The target is a PEP-CTERM protein-sorting domain-containing protein from Oxalobacteraceae.

Target sequence: MKLKSLLMTVLVASAGMMVNAAQAVNLSTASTPTFVTDGQGGFNSVFGNVFASSTTGDTFNDKYFFNFNTGVDSSASLTSTYLKSSYVKDLLITGFSLTQIDPVTKAHLASFGGVNETASTAHPKDSWSLTSYGLTSGSYFLEVDGKVVGNGGGTYAVDMTVSPVPEPEAYAMLLGGLGLIGFAARRRKAARA

Starting nanobody, numbered sequentially along its chain: EVQLVESGGGLVQPGGSLTLSCAASGSLFFLYVMAWYRQAPGKKRELVAEIGGGGHASYMDSVKGRFTISRDNAKNSVYLQMNSLRAEDTAVYYCAAKEHTDDGERYDHWGQGTLVTVSS

Backbone model:
Amino acid sequence: MKLKSLLMTVLVASAGMMVNAAQAVNLSTASTPTFVTDGQGGFNSVFGNVFASSTTGDTFNDKYFFNFNTGVDSSASLTSTYLKSSYVKDLLITGFSLTQIDPVTKAHLASFGGVNETASTAHPKDSWSLTSYGLTSGSYFLEVDGKVVGNGGGTYAVDMTVSPVPEPEAYAMLLGGLGLIGFAARRRKAARA
Amino acid sequence: EVQLVESGGGLVQPGGSLTLSCAASGSLFFLYVMAWYRQAPGKKRELVAEIGGGGHASYMDSVKGRFTISRDNAKNSVYLQMNSLRAEDTAVYYCAAKEHTDDGERYDHWGQGTLVTVSS
Repeated sequence: MKLKSLLMTVLVASAGMMVNAAQAVNLSTASTPTFVTDGQGGFNSVFGNVFASSTTGDTFNDKYFFNFNTGVDSSASLTSTYLKSSYVKDLLITGFSLTQIDPVTKAHLASFGGVNETASTAHPKDSWSLTSYGLTSGSYFLEVDGKVVGNGGGTYAVDMTVSPVPEPEAYAMLLGGLGLIGFAARRRKAARA
Repeated sequence: EVQLVESGGGLVQPGGSLTLSCAASGSLFFLYVMAWYRQAPGKKRELVAEIGGGGHASYMDSVKGRFTISRDNAKNSVYLQMNSLRAEDTAVYYCAAKEHTDDGERYDHWGQGTLVTVSS
């Protein structure tokens, strides 16, 4: 390491005048979105966040908490805004995930990552998907991670659908019952014969 | 389309306090940046406070430390708690909502205003 290199680093940090840039603020929220029936046996929720222009440069790790009373399949999609006139993102989404937690200890019991599909769109707006099958009943949070990069702030929205699924034990009892009926029918035919 | 209705304005003595409320109707309230503006007679409308969907707020310098903006997304409501009121705070206060679209941001939705008078 050259002393000149160390001195240049210290001078930049000690100059102060060149480093009076605002530090990024963490804007993270926590909320409990409402799910409503979709009219087809499932439930839907739309949730998200909007950031004012004063927050440009700031980061966020928003958490959305909810409970499932049954097993479910879930599907969530996330989109954000961008400025069409300049093709510039309003937000940079860096994470989209679902985590099952122990509601007492807060331990992470399972984690499910979303897929960043932004590159497959015609515009630079963020696009992510997260599909999880066979989620067990319990406590969960969905997390959206990102940064406000647009000069006017930005918005994202998540559209999430959950559908109750039969428990694996229920499938086993159904299959066992059909098997017992079939077995008994074969025994009765054989006894008659 | 969001519709905004303010309430809580009135006459108050200097040093007093007042809470303004804004009730929003319509869907997806959480996707609007909410704000309070004010306009005193003969002056331009000025931004007083602004709050993002998650509750991060900013304020004009003259009200910082005296006013608090808050929102309740479950009730589709925005509040402005005004403390240590001064004569210069006398104005009509407007609730406003800003939406981001691919065409940019704009305050497209405004209430009709509520008058705050600070006088001895």

All structures and binding effects described here are predicted by computation, and none is measured.

## Step 1: D102S

Q: What does D102S do in the binder's CDR3 loop?

A: It is expected to help, and it becomes the current lead. D102 rests against target Y82 and shares a backbone hydrogen bond with target K84, whereas the S102 backbone bonds to target K125. Binder D103 and G104 take over the links to Y82 and K84, and binder H100 trades a hydrogen bond with target T155 for one with D90. The smaller, neutral serine may let the loop settle more comfortably.

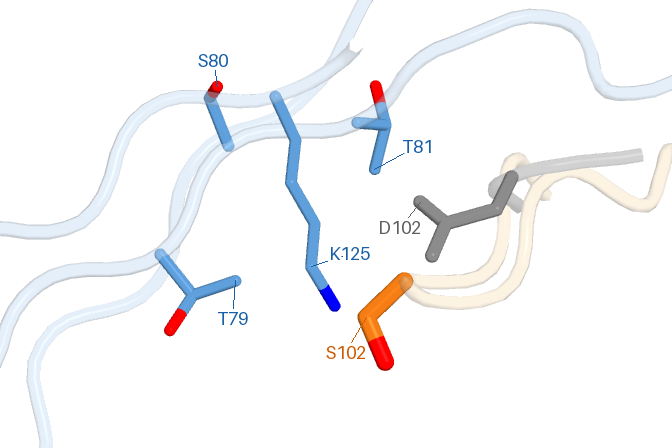
D102S near target T81 and K125, with the old binder laid onto the new pose, the old side chain gray, the new one orange and target residues blue. Only one of the repeated predictions is pictured each time, with dashes for its possible hydrogen bonds; some don't hold up in repeat predictions, and the text doesn't count them.

## Step 2: L31F+G53L+S102V

Q: How does L31F+G53L+S102V, with a swap in each binding loop, fare?

A: It ranks far lower and yields no reliable bound structure. In the current lead, L31 lies against target T155, while the G53 and S102 backbones bond to target V50 and K125. Leucine may crowd the close backbone pairing at 53, but no swap can be blamed individually.

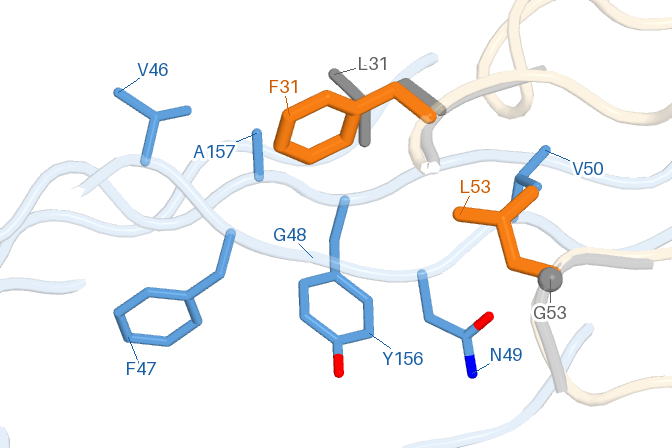
L31F+G53L laid onto the earlier pose, near target F47, G48, N49 and V50.

## Step 3: Y32K

Q: What follows from Y32K in CDR1?

A: The swap is predicted to diminish binding sharply. Either side chain only grazes target V50. Binder L31 gains contact with target N49, but CDR3 loses hydrogen bonds to target D90, K125 and Y82, which suggests an indirect effect on that loop.

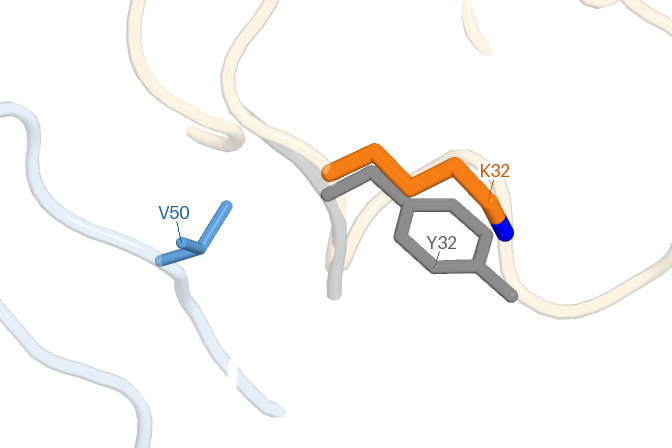
Y32K beside target V50.

## Step 4: V33I

Q: What happens when V33I slightly enlarges a CDR1 side chain?

A: The calculation favors it, so the current lead now carries V33I+D102S. Isoleucine keeps valine's contacts with target V50 and A52 and also reaches F51. Fuller coverage of this hydrophobic patch may outweigh the loss of binder G54's backbone bond to target N49.

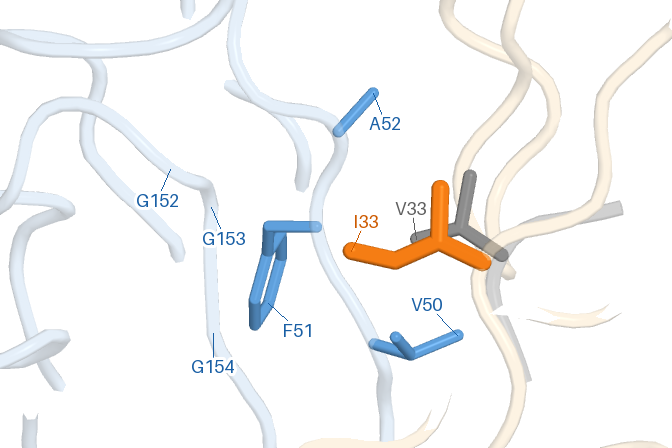
V33I with target V50, F51 and A52.

## Step 5: D108Y

Q: How does the design respond to D108Y in CDR3?

A: The swap is predicted to be harmless, ranking about level, and is not kept. Neither aspartate nor tyrosine makes lasting contact with the target.

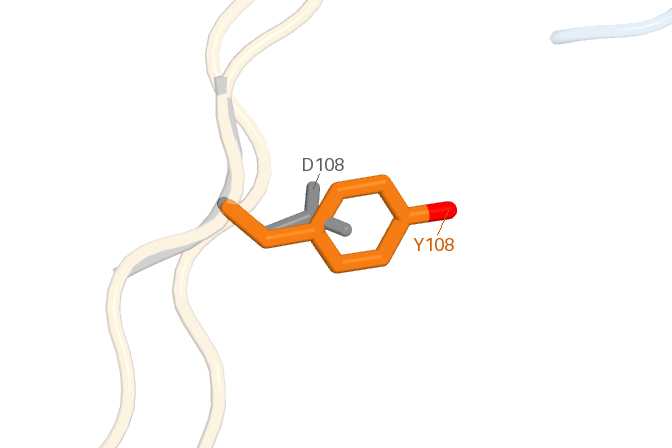
D108Y, with no target residue close enough to draw.

## Step 6: Y32K beside I33

Q: What does Y32K do with isoleucine now next door?

A: It is again expected to hurt badly. Lysine still only brushes target V50. Binder L31 and G54 pick up target N49, but I33 loses target F51 and binder E50 loses its hydrogen bonds to target S53. The cost again appears to fall on other residues.

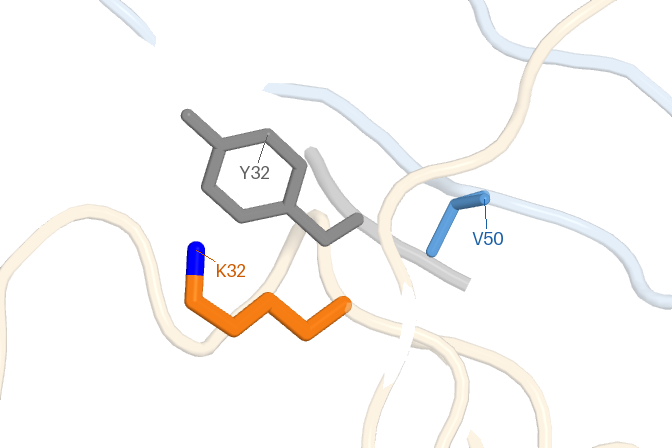
Y32K next to target V50.

## Step 7: T101Y

Q: Where does T101Y, a larger side chain in CDR3, rank?

A: It ranks far lower. Threonine lightly touches target T81 and Y82, while tyrosine skims G152 in a shifted pose. Binder H100 gains hydrogen bonds to target T81 and T155, but L31 leaves T155 and E50 lets go of target S53. The ring may be too bulky for the earlier arrangement.

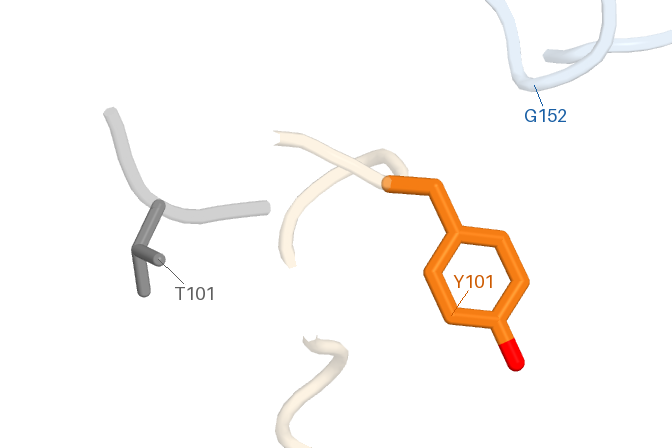
T101Y near target G152, with the old binder laid onto the new pose.

## Step 8: R106D

Q: What comes of reversing a CDR3 charge with R106D?

A: It is strongly disfavored by the calculation. Arginine lies along target L83 and forms a salt bridge with target D90. Aspartate does neither and may be repelled by D90. The pose moves, and CDR1 loses contacts with target T155 and F51.

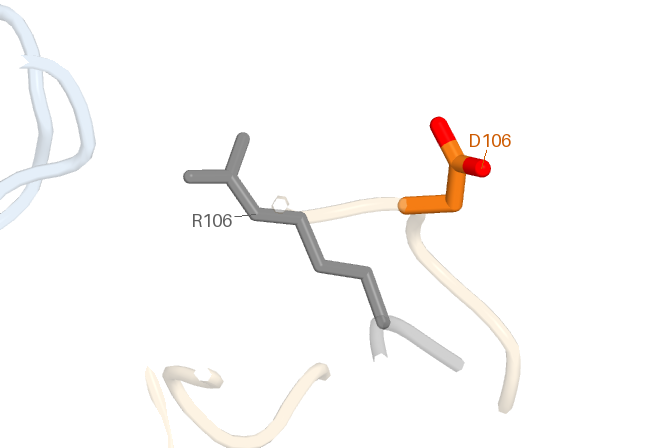
R106D, with the old binder laid onto the new pose and no target residue near enough to draw.

## Step 9: R106V

Q: And what about an uncharged residue there, R106V?

A: This too is predicted to be very harmful. Valine holds neither target L83 nor D90. Since a neutral residue also fares poorly, losing arginine's reach and positive charge probably matters more than any repulsion.

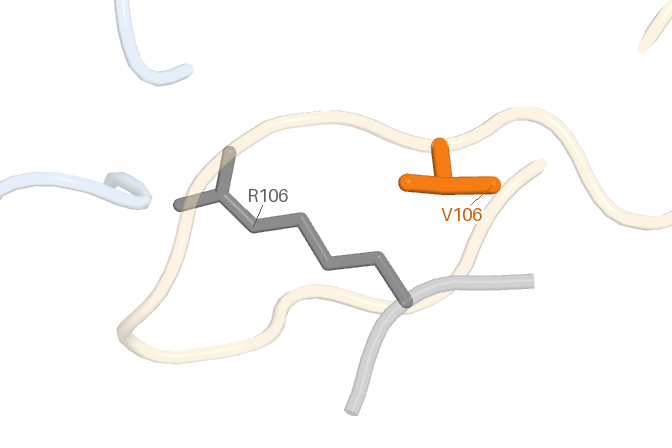
R106V, with the old binder laid onto the new pose and no target residue in drawing range.

## Step 10: D103G

Q: What is the effect of removing a CDR3 side chain with D103G?

A: Predicted binding diminishes greatly. The D103 backbone bonds to target Y82, whereas glycine only brushes L83. Contacts from binder L31, I33 and E50 also drop away. Glycine could make the same backbone bond, so added flexibility is a plausible cause.

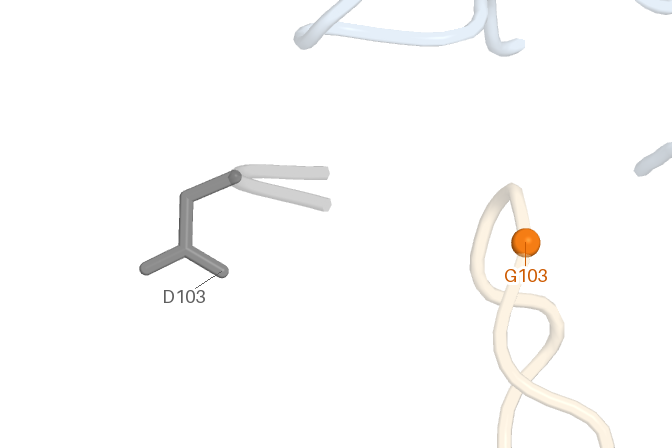
D103G, with the old binder laid onto the new pose and no target residue close enough to show.

## Step 11: G53P+S58M+G104F

Q: How does G53P+S58M+G104F, spanning CDR2 and CDR3, turn out?

A: It ranks far lower, and the binder cannot be placed with confidence. In the current lead, G53 and G104 pair with the backbones of target V50 and K84, and S58 bonds to target S54. Proline lacks a backbone NH, methionine lacks serine's hydroxyl, and phenylalanine adds bulk, so any of them could be responsible.

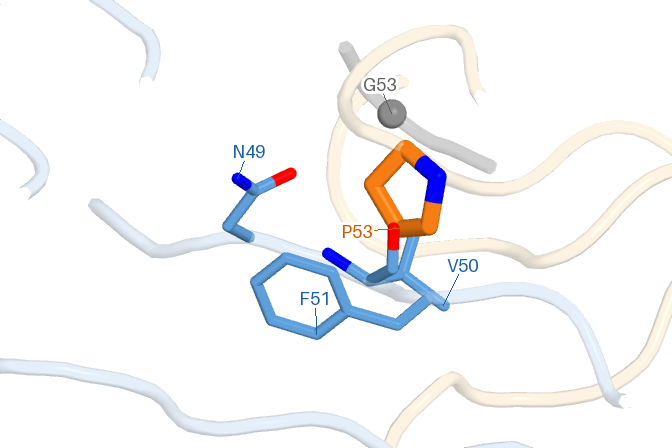
G53P laid onto the earlier pose, beside target N49, V50 and F51.

## Step 12: A57I

Q: What does A57I do in CDR2?

A: It is expected to hurt. Neither residue touches the target steadily. Binder G54 regains its bond to target N49 while H100 loses contact with target G154, but these changes do not clearly explain the result.

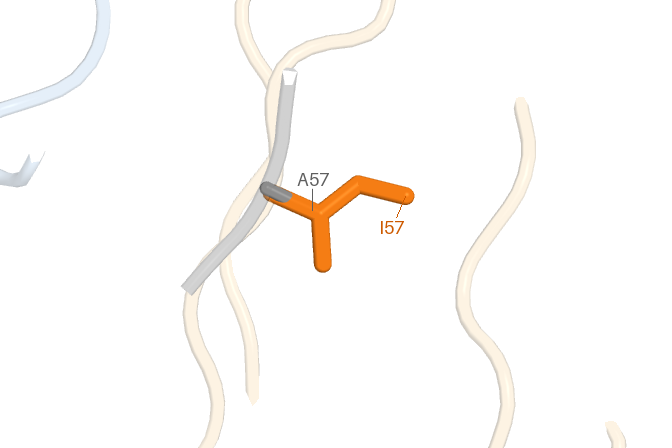
A57I, with no target residue near enough to appear.

## Step 13: I33A+H100F+T101S

Q: How does I33A+H100F+T101S compare with the current lead?

A: The calculation disfavors it. A33 gives up target F51 and A52 and scarcely reaches V50. F100 covers more surface, including target V50 and T155, but loses histidine's hydrogen bonds to D90 and G152. S101 stays in light contact, while binder S102 takes over target Y82 and K84 from D103 and G104. Lost packing and lost polar bonds may both contribute, but their effects cannot be separated.

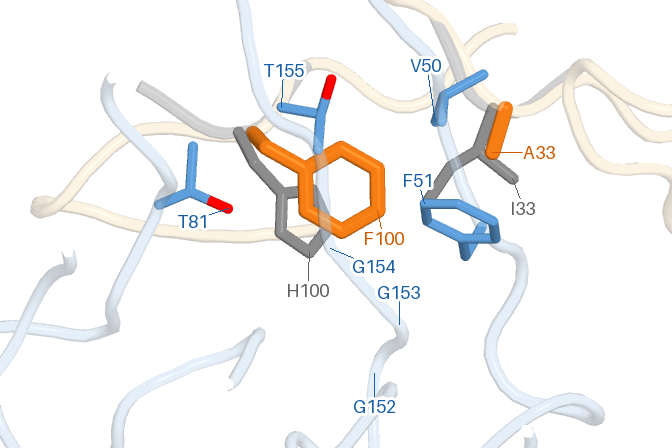
I33A+H100F with target V50, F51, T81 and G152 through T155.

## Step 14: Y32K+I33V+D108Y

Q: What happens with the combination Y32K+I33V+D108Y?

A: It is predicted to boost binding and becomes the current lead. K32 only grazes target V50, the restored V33 gives up target F51, and Y108 has no stable target contact. Binder L31 and G54 gain target N49, K98 bonds to the backbone of target G152, and E50 loses its bond to the backbone of target S53.

This design differs from the low-ranking variant of step 3 only by D108Y, which made little difference in step 5. The swaps therefore seem to depend on each other, perhaps through loop packing within the binder, though the target contacts do not establish how.

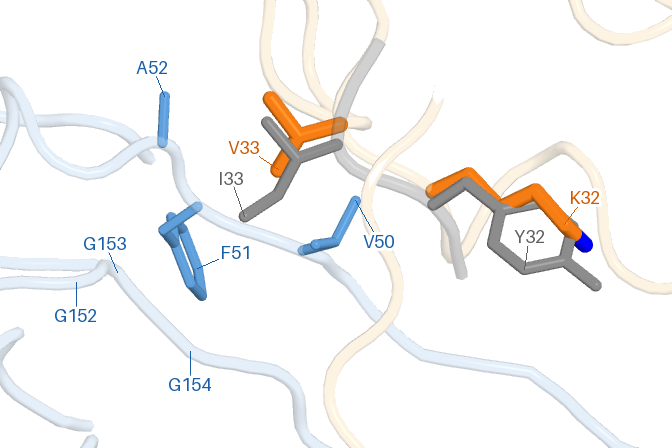
Y32K+I33V with target V50, F51, A52 and G152 through G154.

## Step 15: G104A

Q: What does adding a methyl group to CDR3 with G104A do?

A: It is predicted to be very harmful. G104 pairs with the backbone of target K84, whereas alanine bonds to and leans on Y82. Binder S102 and D103 lose their bonds to target K125 and Y82, and E105 loses its salt bridge to K84. This stretch may need a backbone shape that glycine adopts most easily.

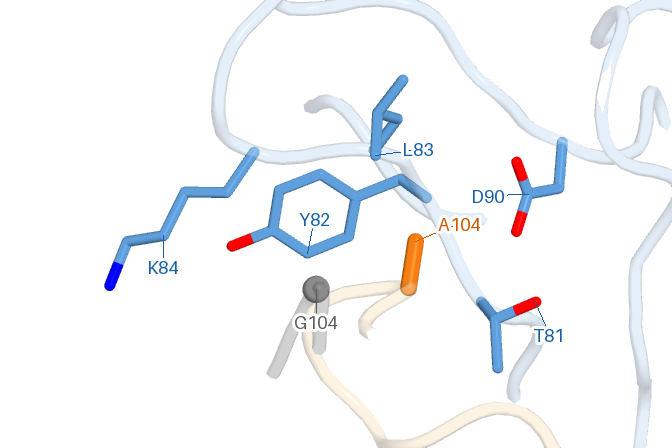
G104A with target Y82, L83, K84 and D90.

## Step 16: L31W

Q: How does L31W fare in CDR1?

A: It ranks lower. Leucine touches target G48, N49 and T155. Tryptophan drops N49 and adds F47, V50 and A157, while binder F30 moves from F47 to N49. The large ring may gain surface at its neighbor's expense.

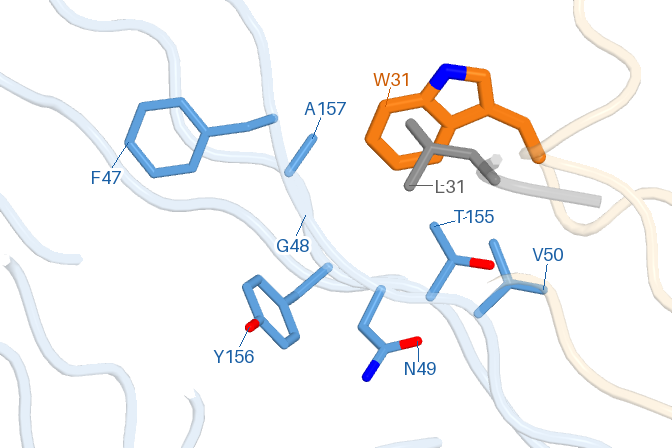
L31W with target F47, G48, V50, T155 and A157.

## The resulting design

The best design comes from step 14. It carries Y32K+D102S+D108Y, ranks far higher than the start and has a confidently predicted interface.

Final sequence: EVQLVESGGGLVQPGGSLTLSCAASGSLFFLKVMAWYRQAPGKKRELVAEIGGGGHASYMDSVKGRFTISRDNAKNSVYLQMNSLRAEDTAVYYCAAKEHTSDGERYYHWGQGTLVTVSS

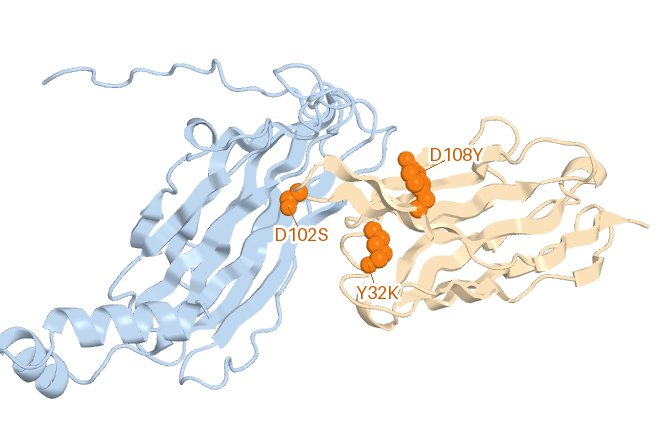
The whole final complex, with the target pale blue, the binder pale orange and side chains that differ from the start as orange spheres.

Q: What does this target want from a binder?

A: The predictions favor hydrophobic CDR1 residues along target F47 to A52: phenylalanine at 30, leucine rather than tryptophan at 31, and valine or isoleucine at 33, depending on the other swaps. In CDR2, G53 and G54 supply backbone bonds to target V50 and N49, polar E50 and S58 hold target S54, and H56 meets target L27.

In CDR3, the favored design places H100 against target T81 and G152 to T155, with K98 also bonding to G152. Serine at 102, aspartate at 103 and glycine at 104 support backbone bonds to target K125, Y82 and K84. Acidic E105 pairs with target K84, and long, basic R106 with target D90.

The calculations argue against replacing binder R106 or G104, or placing tyrosine at 101, glycine at 103 or isoleucine at 57. Replacing G53 also looks risky, although it is tested only alongside other swaps. Lysine at 32 is favored only together with V33 and Y108.